The target was 3-demethylubiquinone-9 3-methyltransferase from Lactococcus.

Target sequence: MSILLDLNSEDKEAMAEAQEFWNHLSDSGKVTINMPFEEQFWGGAMGDFTDKYGVRWMLHAQPYSKLGEM

Starting minibinder sequence: SINVFVEDKEQRKKNRKMFKKFLKKVKKRVKKVRKKNGGKASQEEIAKVMKEVMKEEAKGNWKKYIIMSMQMPYVYKDVKQ

The predicted pose of the binder on its target:
Amino acid sequence: MSILLDLNSEDKEAMAEAQEFWNHLSDSGKVTINMPFEEQFWGGAMGDFTDKYGVRWMLHAQPYSKLGEM
Amino acid sequence: SINVFVEDKEQRKKNRKMFKKFLKKVKKRVKKVRKKNGGKASQEEIAKVMKEVMKEEAKGNWKKYIIMSMQMPYVYKDVKQ
Repeated sequence: MSILLDLNSEDKEAMAEAQEFWNHLSDSGKVTINMPFEEQFWGGAMGDFTDKYGVRWMLHAQPYSKLGEM
Repeated sequence: SINVFVEDKEQRKKNRKMFKKFLKKVKKRVKKVRKKNGGKASQEEIAKVMKEVMKEEAKGNWKKYIIMSMQMPYVYKDVKQ
């Protein structure tokens, strides 16, 4: 089972909360980081971890105003 | 606000099919880019191909577009040299 989380990177409060959530998980040592939550050179950010129950979580951020342009 | 998508067994099968198709199309077009550029494709050229395929395959479906956007890092890793 996987949980996919997507947020609008243009929402700076949501981005700050997501980054803080990720940093807390990363510092806890209680999850397996498969891909660190980092900006991609094509825009947006993506992170991927597996929790202790084997559930995969993917955290994705992208600019929602750009959805129709791609 | 955060959009949440749960990937159960059935949805995972659909997402894997989407991923395989996405990867196949990107690989094919990047191969053509490399033929034109003496065997090379830049990061920007690969990203452009990924975005083009994603737009075509999602066909305006917002959820498909988000799912494919999440697949981009894995497609890129497979396609780059």

All structures and outcomes described here were computed predictions, not laboratory measurements.

## Candidate 1: position 72

The replacement M72->Q, in the binder's third helix, improved predicted binding over the starting design. Both side chains lay against target W42, although the change cost binder K51 its hydrogen bond to the W42 backbone and binder M70 its contact with target M46. Glutamine offers similar reach with a polar tip, which may have suited a partly exposed site. This candidate became the current lead.

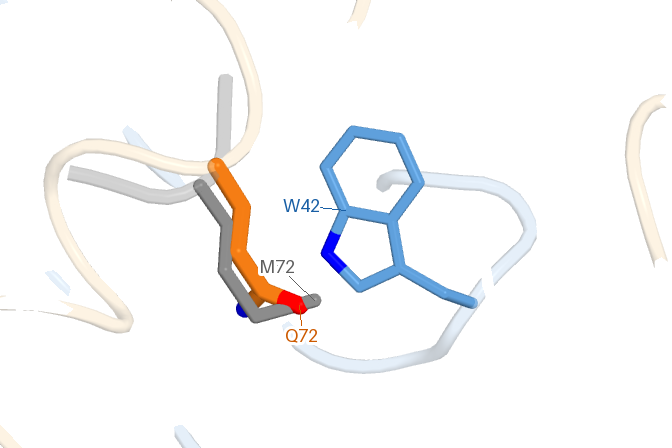
Binder M72->Q beside target W42, with the old side chain in gray, the new one in orange and the target in blue. Dashes in these pictures mark polar contacts in a single prediction; the text goes by what most predictions agree on, which may be fewer bonds.

## Candidate 2: positions 73 and 80

Combining P73->A and K80->L in the third helix sharply reduced predicted binding. Binder P73 had nestled against target M35, W42 and M46, whereas K80 had no consistent partner. The candidate could not be placed reliably on the target, so its new contacts were unknown. Loss of the proline ring from that hydrophobic patch was a plausible cause, but its effect was not isolated.

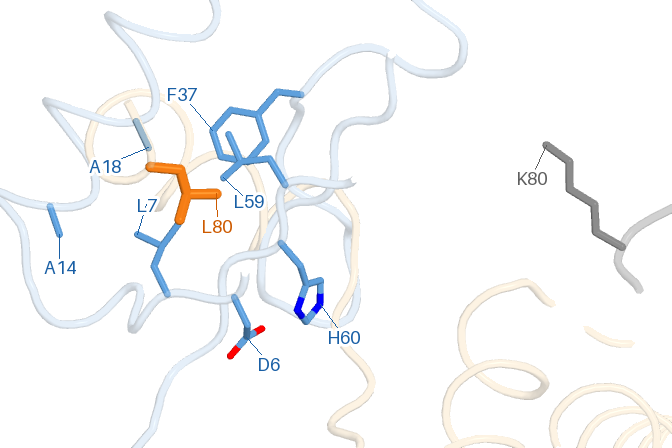
Binder K80->L, overlaid on the earlier design's pose, with target residues including D6, L7, F37 and H60.

## Candidate 3: positions 50 and 66

With M50->I in the second helix and I66->Q in the third, the candidate ranked far lower than the current lead. Binder M50 had reached target W42, which the shorter, branched isoleucine no longer did reliably. Binder Q66 swapped packing against target D6 for a hydrogen bond, and binder S69 gained one to target Q62. These polar links may have been poor compensation for the lost packing.

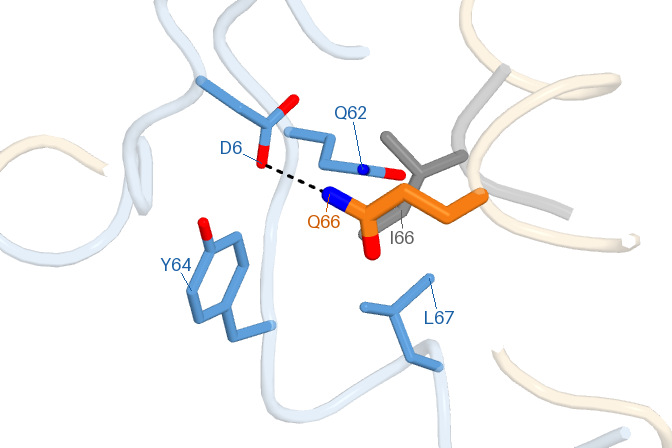
Binder I66->Q with target D6, Q62, Y64 and L67.

## Candidate 4: positions 5, 61 and 69

The replacements F5->W in the binder's strand, N61->D in a loop and S69->N in the third helix were together computed to be strongly unfavorable. Binder W5 kept the backbone hydrogen bond and packing with target L4 and also reached D6. Binder N69 met target H60 and hydrogen-bonded to Q62, both of which serine had only grazed, while position 61 still just brushed target M70. The added contacts did not explain the decline.

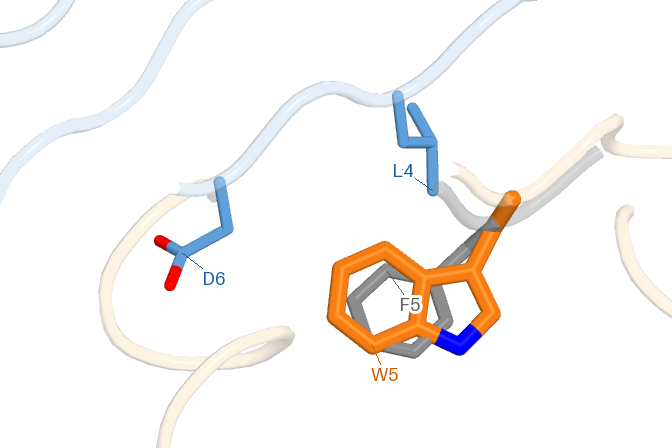
Binder F5->W with target L4 and D6.

## Candidate 5: positions 69 and 77

When S69->L and K77->G were made in the third helix, predicted affinity decreased steeply. Binder S69 had skimmed target H60 and Q62; leucine instead leaned on target W42, while binder M50 moved from W42 to target F41 and binder Q43 lost F41. Position 77 had no regular partner either way. Leucine may have crowded its neighbors, or the flexible glycine may have weakened the helix.

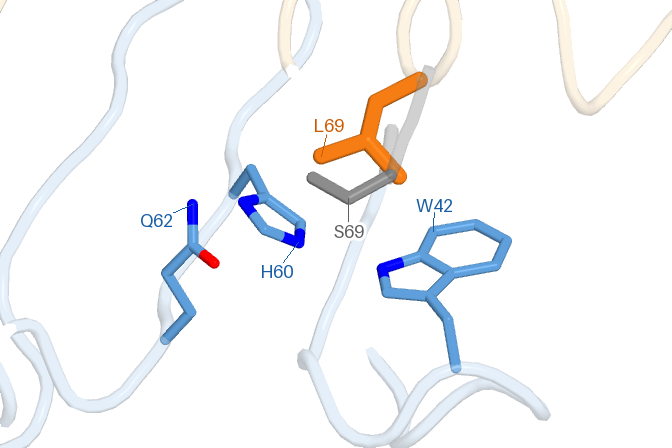
Binder S69->L with target W42, H60 and Q62.

## Candidate 6: positions 4 and 74

A candidate carrying V4->L in the strand and Y74->A in the third helix underperformed the current lead in silico. Binder L4 kept valine's contact with target L5 and added I3. Binder Y74, however, had rested on target M35 and M46 and hydrogen-bonded to D48 and R56, and alanine preserved none of this. Losing a residue that served both nonpolar and charged partners probably outweighed any gain along the strand.

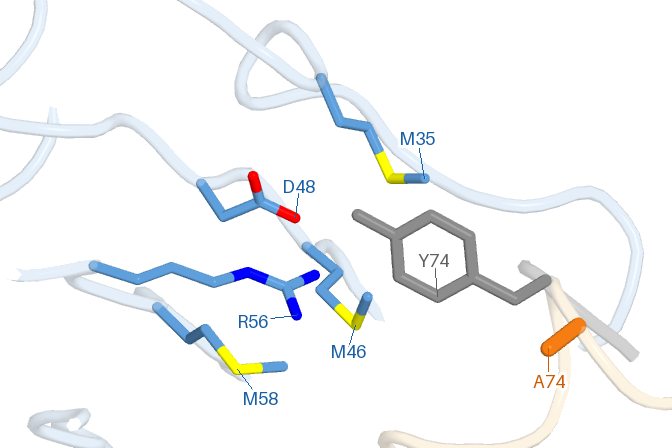
Binder Y74->A with target M35, M46, D48, R56 and M58.

## Candidate 7: position 65

On its own, Y65->L in the third helix left predicted binding essentially unchanged. Leucine covered target L67 and M70 as tyrosine had, suggesting that this nonpolar patch did not require an aromatic ring. A backbone hydrogen bond from binder S1 to target D11 appeared, as did contact between binder M54 and target M70, without evident benefit. The current lead stayed in place.

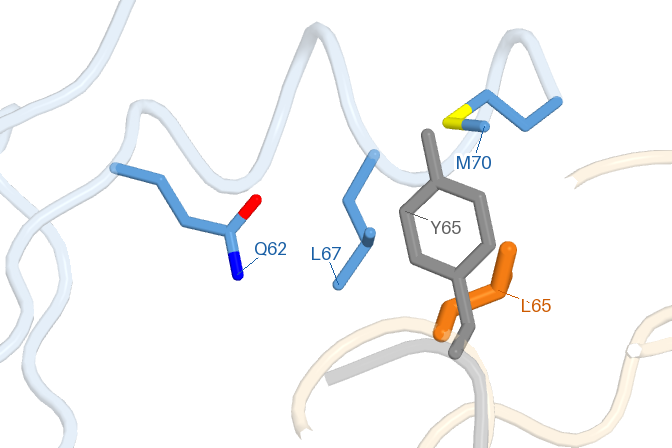
Binder Y65->L with target Q62, L67 and M70.

## Candidate 8: positions 65 and 70

Pairing Y65->L with M70->A, also in the binder's third helix, increased predicted affinity. Binder M70 had touched target L4, D6 and H60, whereas alanine touched only L4. Binder L65 again covered target L67 and M70, the extra contacts of candidate 7 returned, and binder S69 hydrogen-bonded to target Q62.

Because Y65->L alone had been neutral, the gain pointed to M70->A, at least alongside L65. A small side chain may have let the helix settle more comfortably against the target's strands. Both replacements entered the current lead.

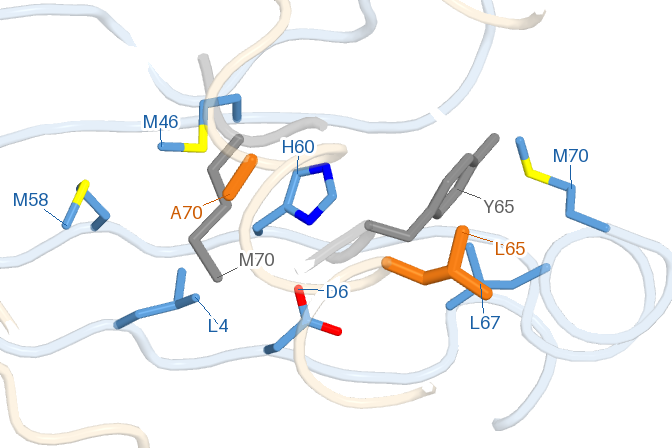
Binder M70->A and Y65->L with target residues including L4, D6, H60, L67 and M70.

## Candidate 9: position 70

The single replacement A70->I ranked lower than the current lead. Isoleucine extended alanine's contact with target L4 to M46, M58 and H60, and binder Q72 gained a hydrogen bond to target W42. Touching more residues need not mean fitting better: like methionine before it, isoleucine may have been too bulky for the space beneath the helix.

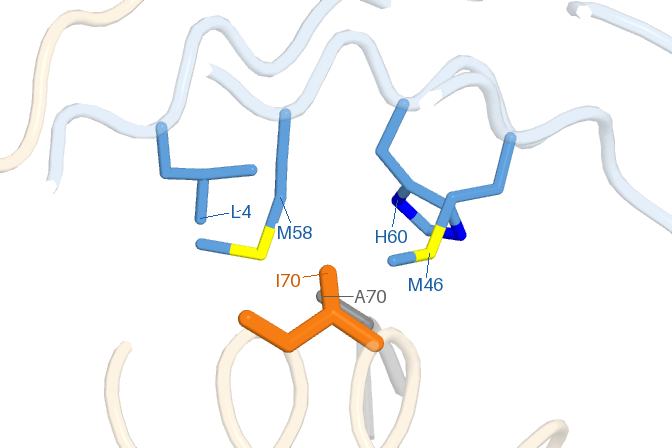
Binder A70->I with target L4, M46, M58 and H60.

## Candidate 10: positions 42 and 62

Introducing S42->T in a loop and W62->K in the third helix greatly reduced predicted binding. In the current lead, binder S42 had no lasting contact, while W62 lay against target Y64 and L67. No dependable bound arrangement emerged for the candidate. Exchanging a broad aromatic surface for a flexible, charged chain seemed the likelier cause, though the loop replacement could have contributed.

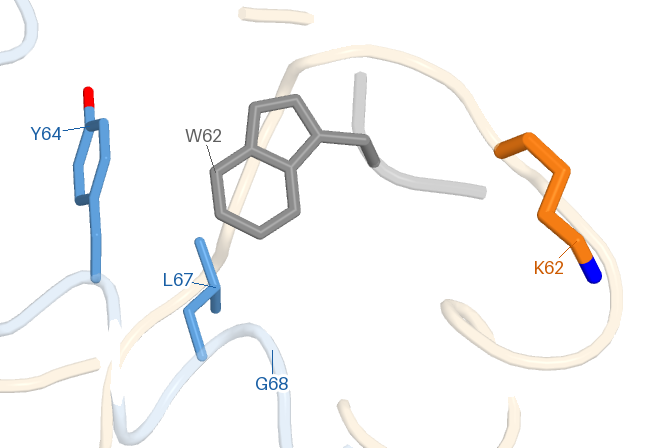
Binder W62->K, overlaid on the earlier design's pose, with target Y64, L67 and G68.

## Candidate 11: position 62

Made alone, W62->P was computed to be highly unfavorable. Proline gave up tryptophan's contacts with target Y64 and L67, and a new contact between binder K55 and target E69 did not compensate. This isolated the importance of position 62. Proline's small ring probably could not cover the target's helical patch, and it may also have altered the local backbone.

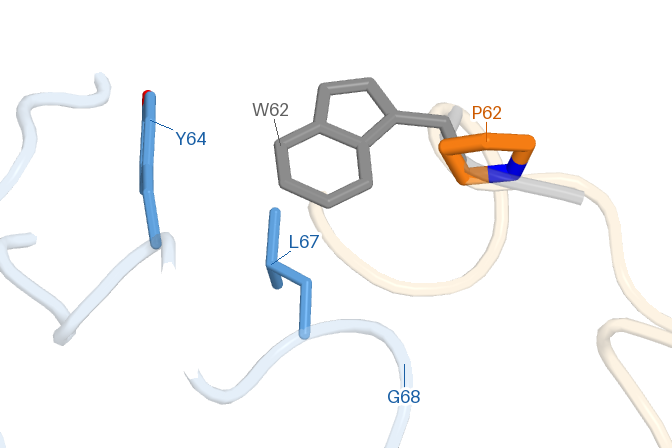
Binder W62->P with target Y64, L67 and G68.

## Candidate 12: positions 44, 54 and 79

With E44->K and M54->I in the second helix and V79->L in the third, the candidate outperformed the current lead in silico. Of these positions only 54 consistently met the target, touching its M70 both before and after. Elsewhere, binder A47 gained contact with target W42, binder A70 with target H60, and binder Y74 with target M58. A subtle reseating of the helices could have been responsible, but no single replacement could be credited. All three were carried forward in the current lead.

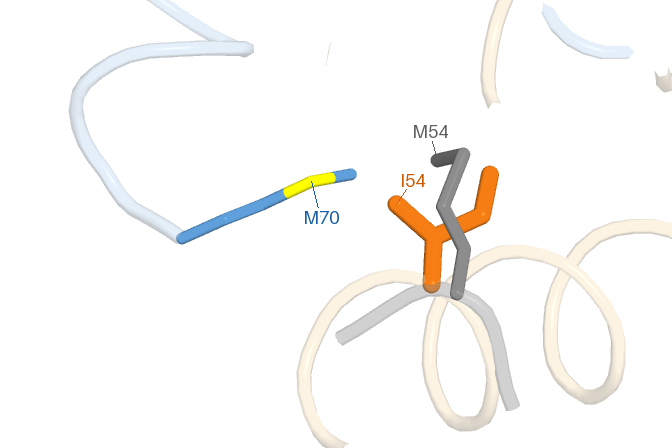
Binder M54->I beside target M70.

## Candidate 13: positions 65, 70 and 72

The third-helix replacements L65->Y, A70->M and Q72->R, the first two restoring starting residues, caused a large decrease in predicted affinity. Binder Y65 and R72 kept their predecessors' partners, and binder M70 added target M58 to L4 and H60. Meanwhile, binder F5 lost target D6 and binder W62 lost target Y64. Renewed crowding at position 70 fitted the earlier results, although arginine's size and charge may also have mattered.

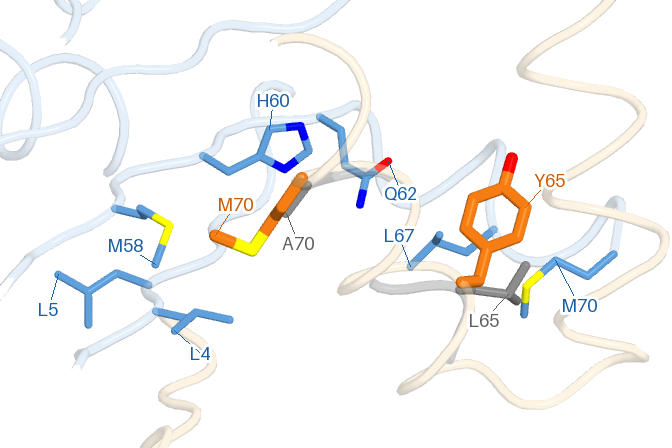
Binder A70->M and L65->Y with target residues including L4, M58, H60, L67 and M70.

## Candidate 14: positions 43, 62 and 77

The combination of Q43->D in the second helix with W62->E and K77->Y in the third ranked far lower. The binder shifted on the target, and position 43 traded contact with target F41 for a hydrogen bond to N8. Binder E62 did not hold target Y64 or L67, and Y77, like lysine before it, found no stable partner. Binder A47 also left target F41, so weakened packing at separate aromatic sites was a plausible explanation.

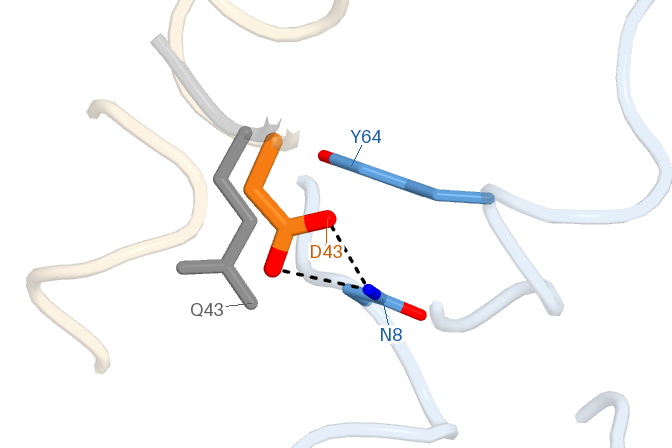
Binder Q43->D with target N8 and Y64, the old binder overlaid on the new pose.

## Candidate 15: position 72

After the lone replacement Q72->Y, predicted binding was much reduced. Tyrosine still lay against target W42, binder K51 gained packing there and a hydrogen bond to its backbone, and binder E52 reached target M70. Yet binder F5, W62 and L65 lost target D6, L67 and M70, respectively. Accommodating a rigid ring beside W42 may have disturbed the fit elsewhere.

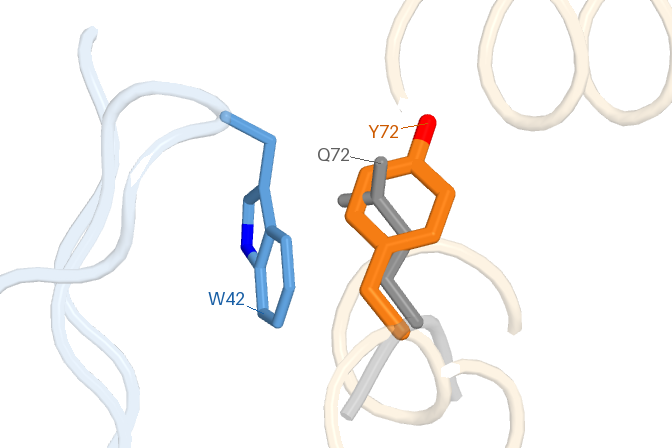
Binder Q72->Y beside target W42.

## Candidate 16: positions 47, 70 and 72

A candidate joining A47->Y in the second helix to A70->Q and Q72->Y in the third underperformed by a wide margin in silico. Binder Y47 retained target F41 and W42, and Y72 retained W42, but Q70 kept only target L4, losing H60. Binder F5 and L65 lost the same contacts as in candidate 15, and binder M50 left target W42. Since Q72->Y alone had been so costly, the roles of the other replacements remained uncertain.

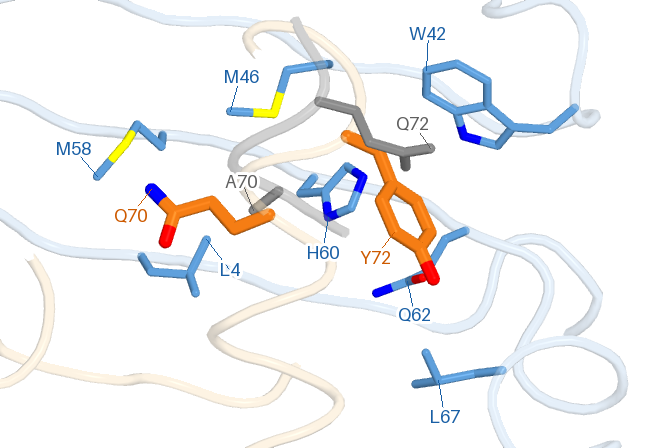
Binder A70->Q and Q72->Y with target residues including L4, W42, M46 and H60.

## Candidate 17: positions 6 and 72

Together, V6->S in the strand and Q72->V in the third helix were computed to be very unfavorable. Binder V6 had rested against target M1, whereas serine merely grazed target S2. Binder V72 stayed on target W42, but binder F5, E7 and A47 lost packing with target D6, S2 and W42, respectively. Serine may have loosened the strand, and valine is generally less suited to helices than glutamine.

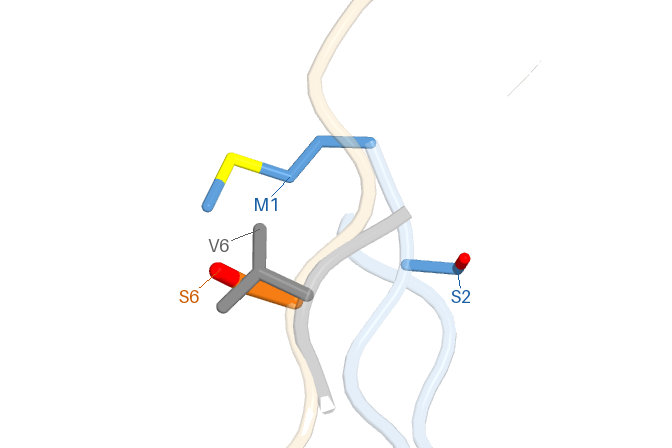
Binder V6->S with target M1 and S2.

## Candidate 18: positions 2 and 47

With I2->V just before the strand and A47->L in the second helix, predicted affinity decreased sharply. Binder position 2 still met target L5, and position 47 still met target F41 and W42. Binder I66 and P73 gained contacts, while binder S1, F5 and W62 lost theirs with target D11, D6 and Y64, respectively. Extra bulk at 47 may have nudged the binder, but the local contacts gave no clear explanation.

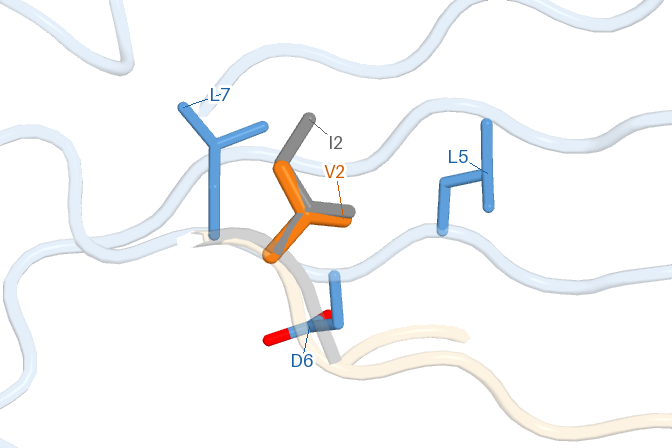
Binder I2->V with target L5, D6 and L7.

## Candidate 19: positions 43 and 62

The replacements Q43->R and W62->R, in the second and third helices, ranked lower than the current lead. Binder R43 kept contact with target F41, while R62 held target L67 but lost Y64. Arginine's long chain and flat end may have partly imitated tryptophan, consistent with a milder decline than in the other candidates that altered position 62.

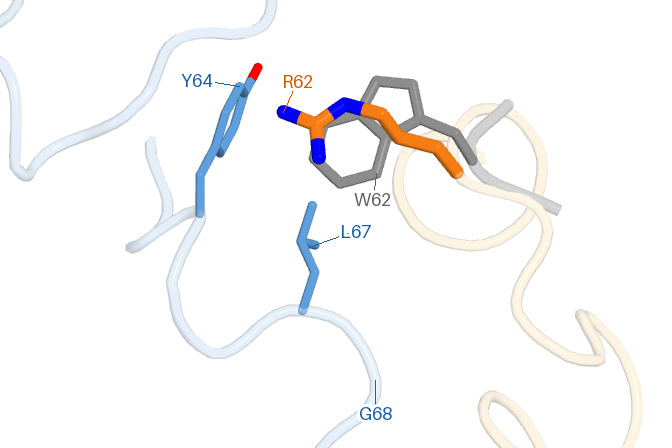
Binder W62->R with target Y64, L67 and G68.

## The resulting design and the target's preferences

Candidate 12 was the best design overall and ranked far higher in silico than the start. It carried E44->K, M54->I, Y65->L, M70->A, M72->Q and V79->L.

Final sequence: SINVFVEDKEQRKKNRKMFKKFLKKVKKRVKKVRKKNGGKASQKEIAKVMKEVIKEEAKGNWKKLIIMSAQQPYVYKDLKQ

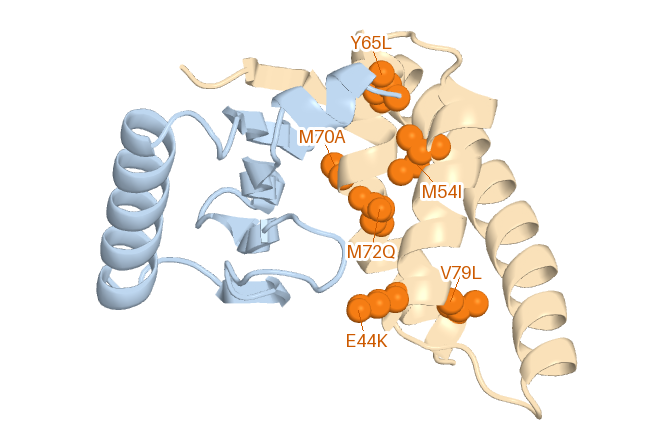
The whole final complex, with the target in pale blue, the binder in pale orange and side chains that differ from the start as orange spheres.

The predictions favored a binder that paired its strand with the target's, through backbone hydrogen bonds from binder N3, F5 and E7 to target D6, L4 and S2, with nonpolar residues at binder positions 2, 4 and 6. Against target Y64, L67 and M70, they favored tryptophan at binder position 62, supported by hydrophobic residues at 54 and at 65, where leucine and tyrosine ranked alike.

Fit appeared to matter more than bulk. Alanine was preferred at binder position 70, facing target L4 and H60, and the slender, neutral glutamine at 72, beside target W42. Evidence from combined replacements, and so less certain, supported keeping the binder's small A47 and flexible M50 at the target's F41 and W42 patch, its P73 against target M35, W42 and M46, and its Y74 for both packing and a hydrogen bond to target D48.

The predictions argued against removing W62, enlarging A70 or placing tyrosine at 72 in the binder, and against trusting a new contact gained at the expense of established packing elsewhere.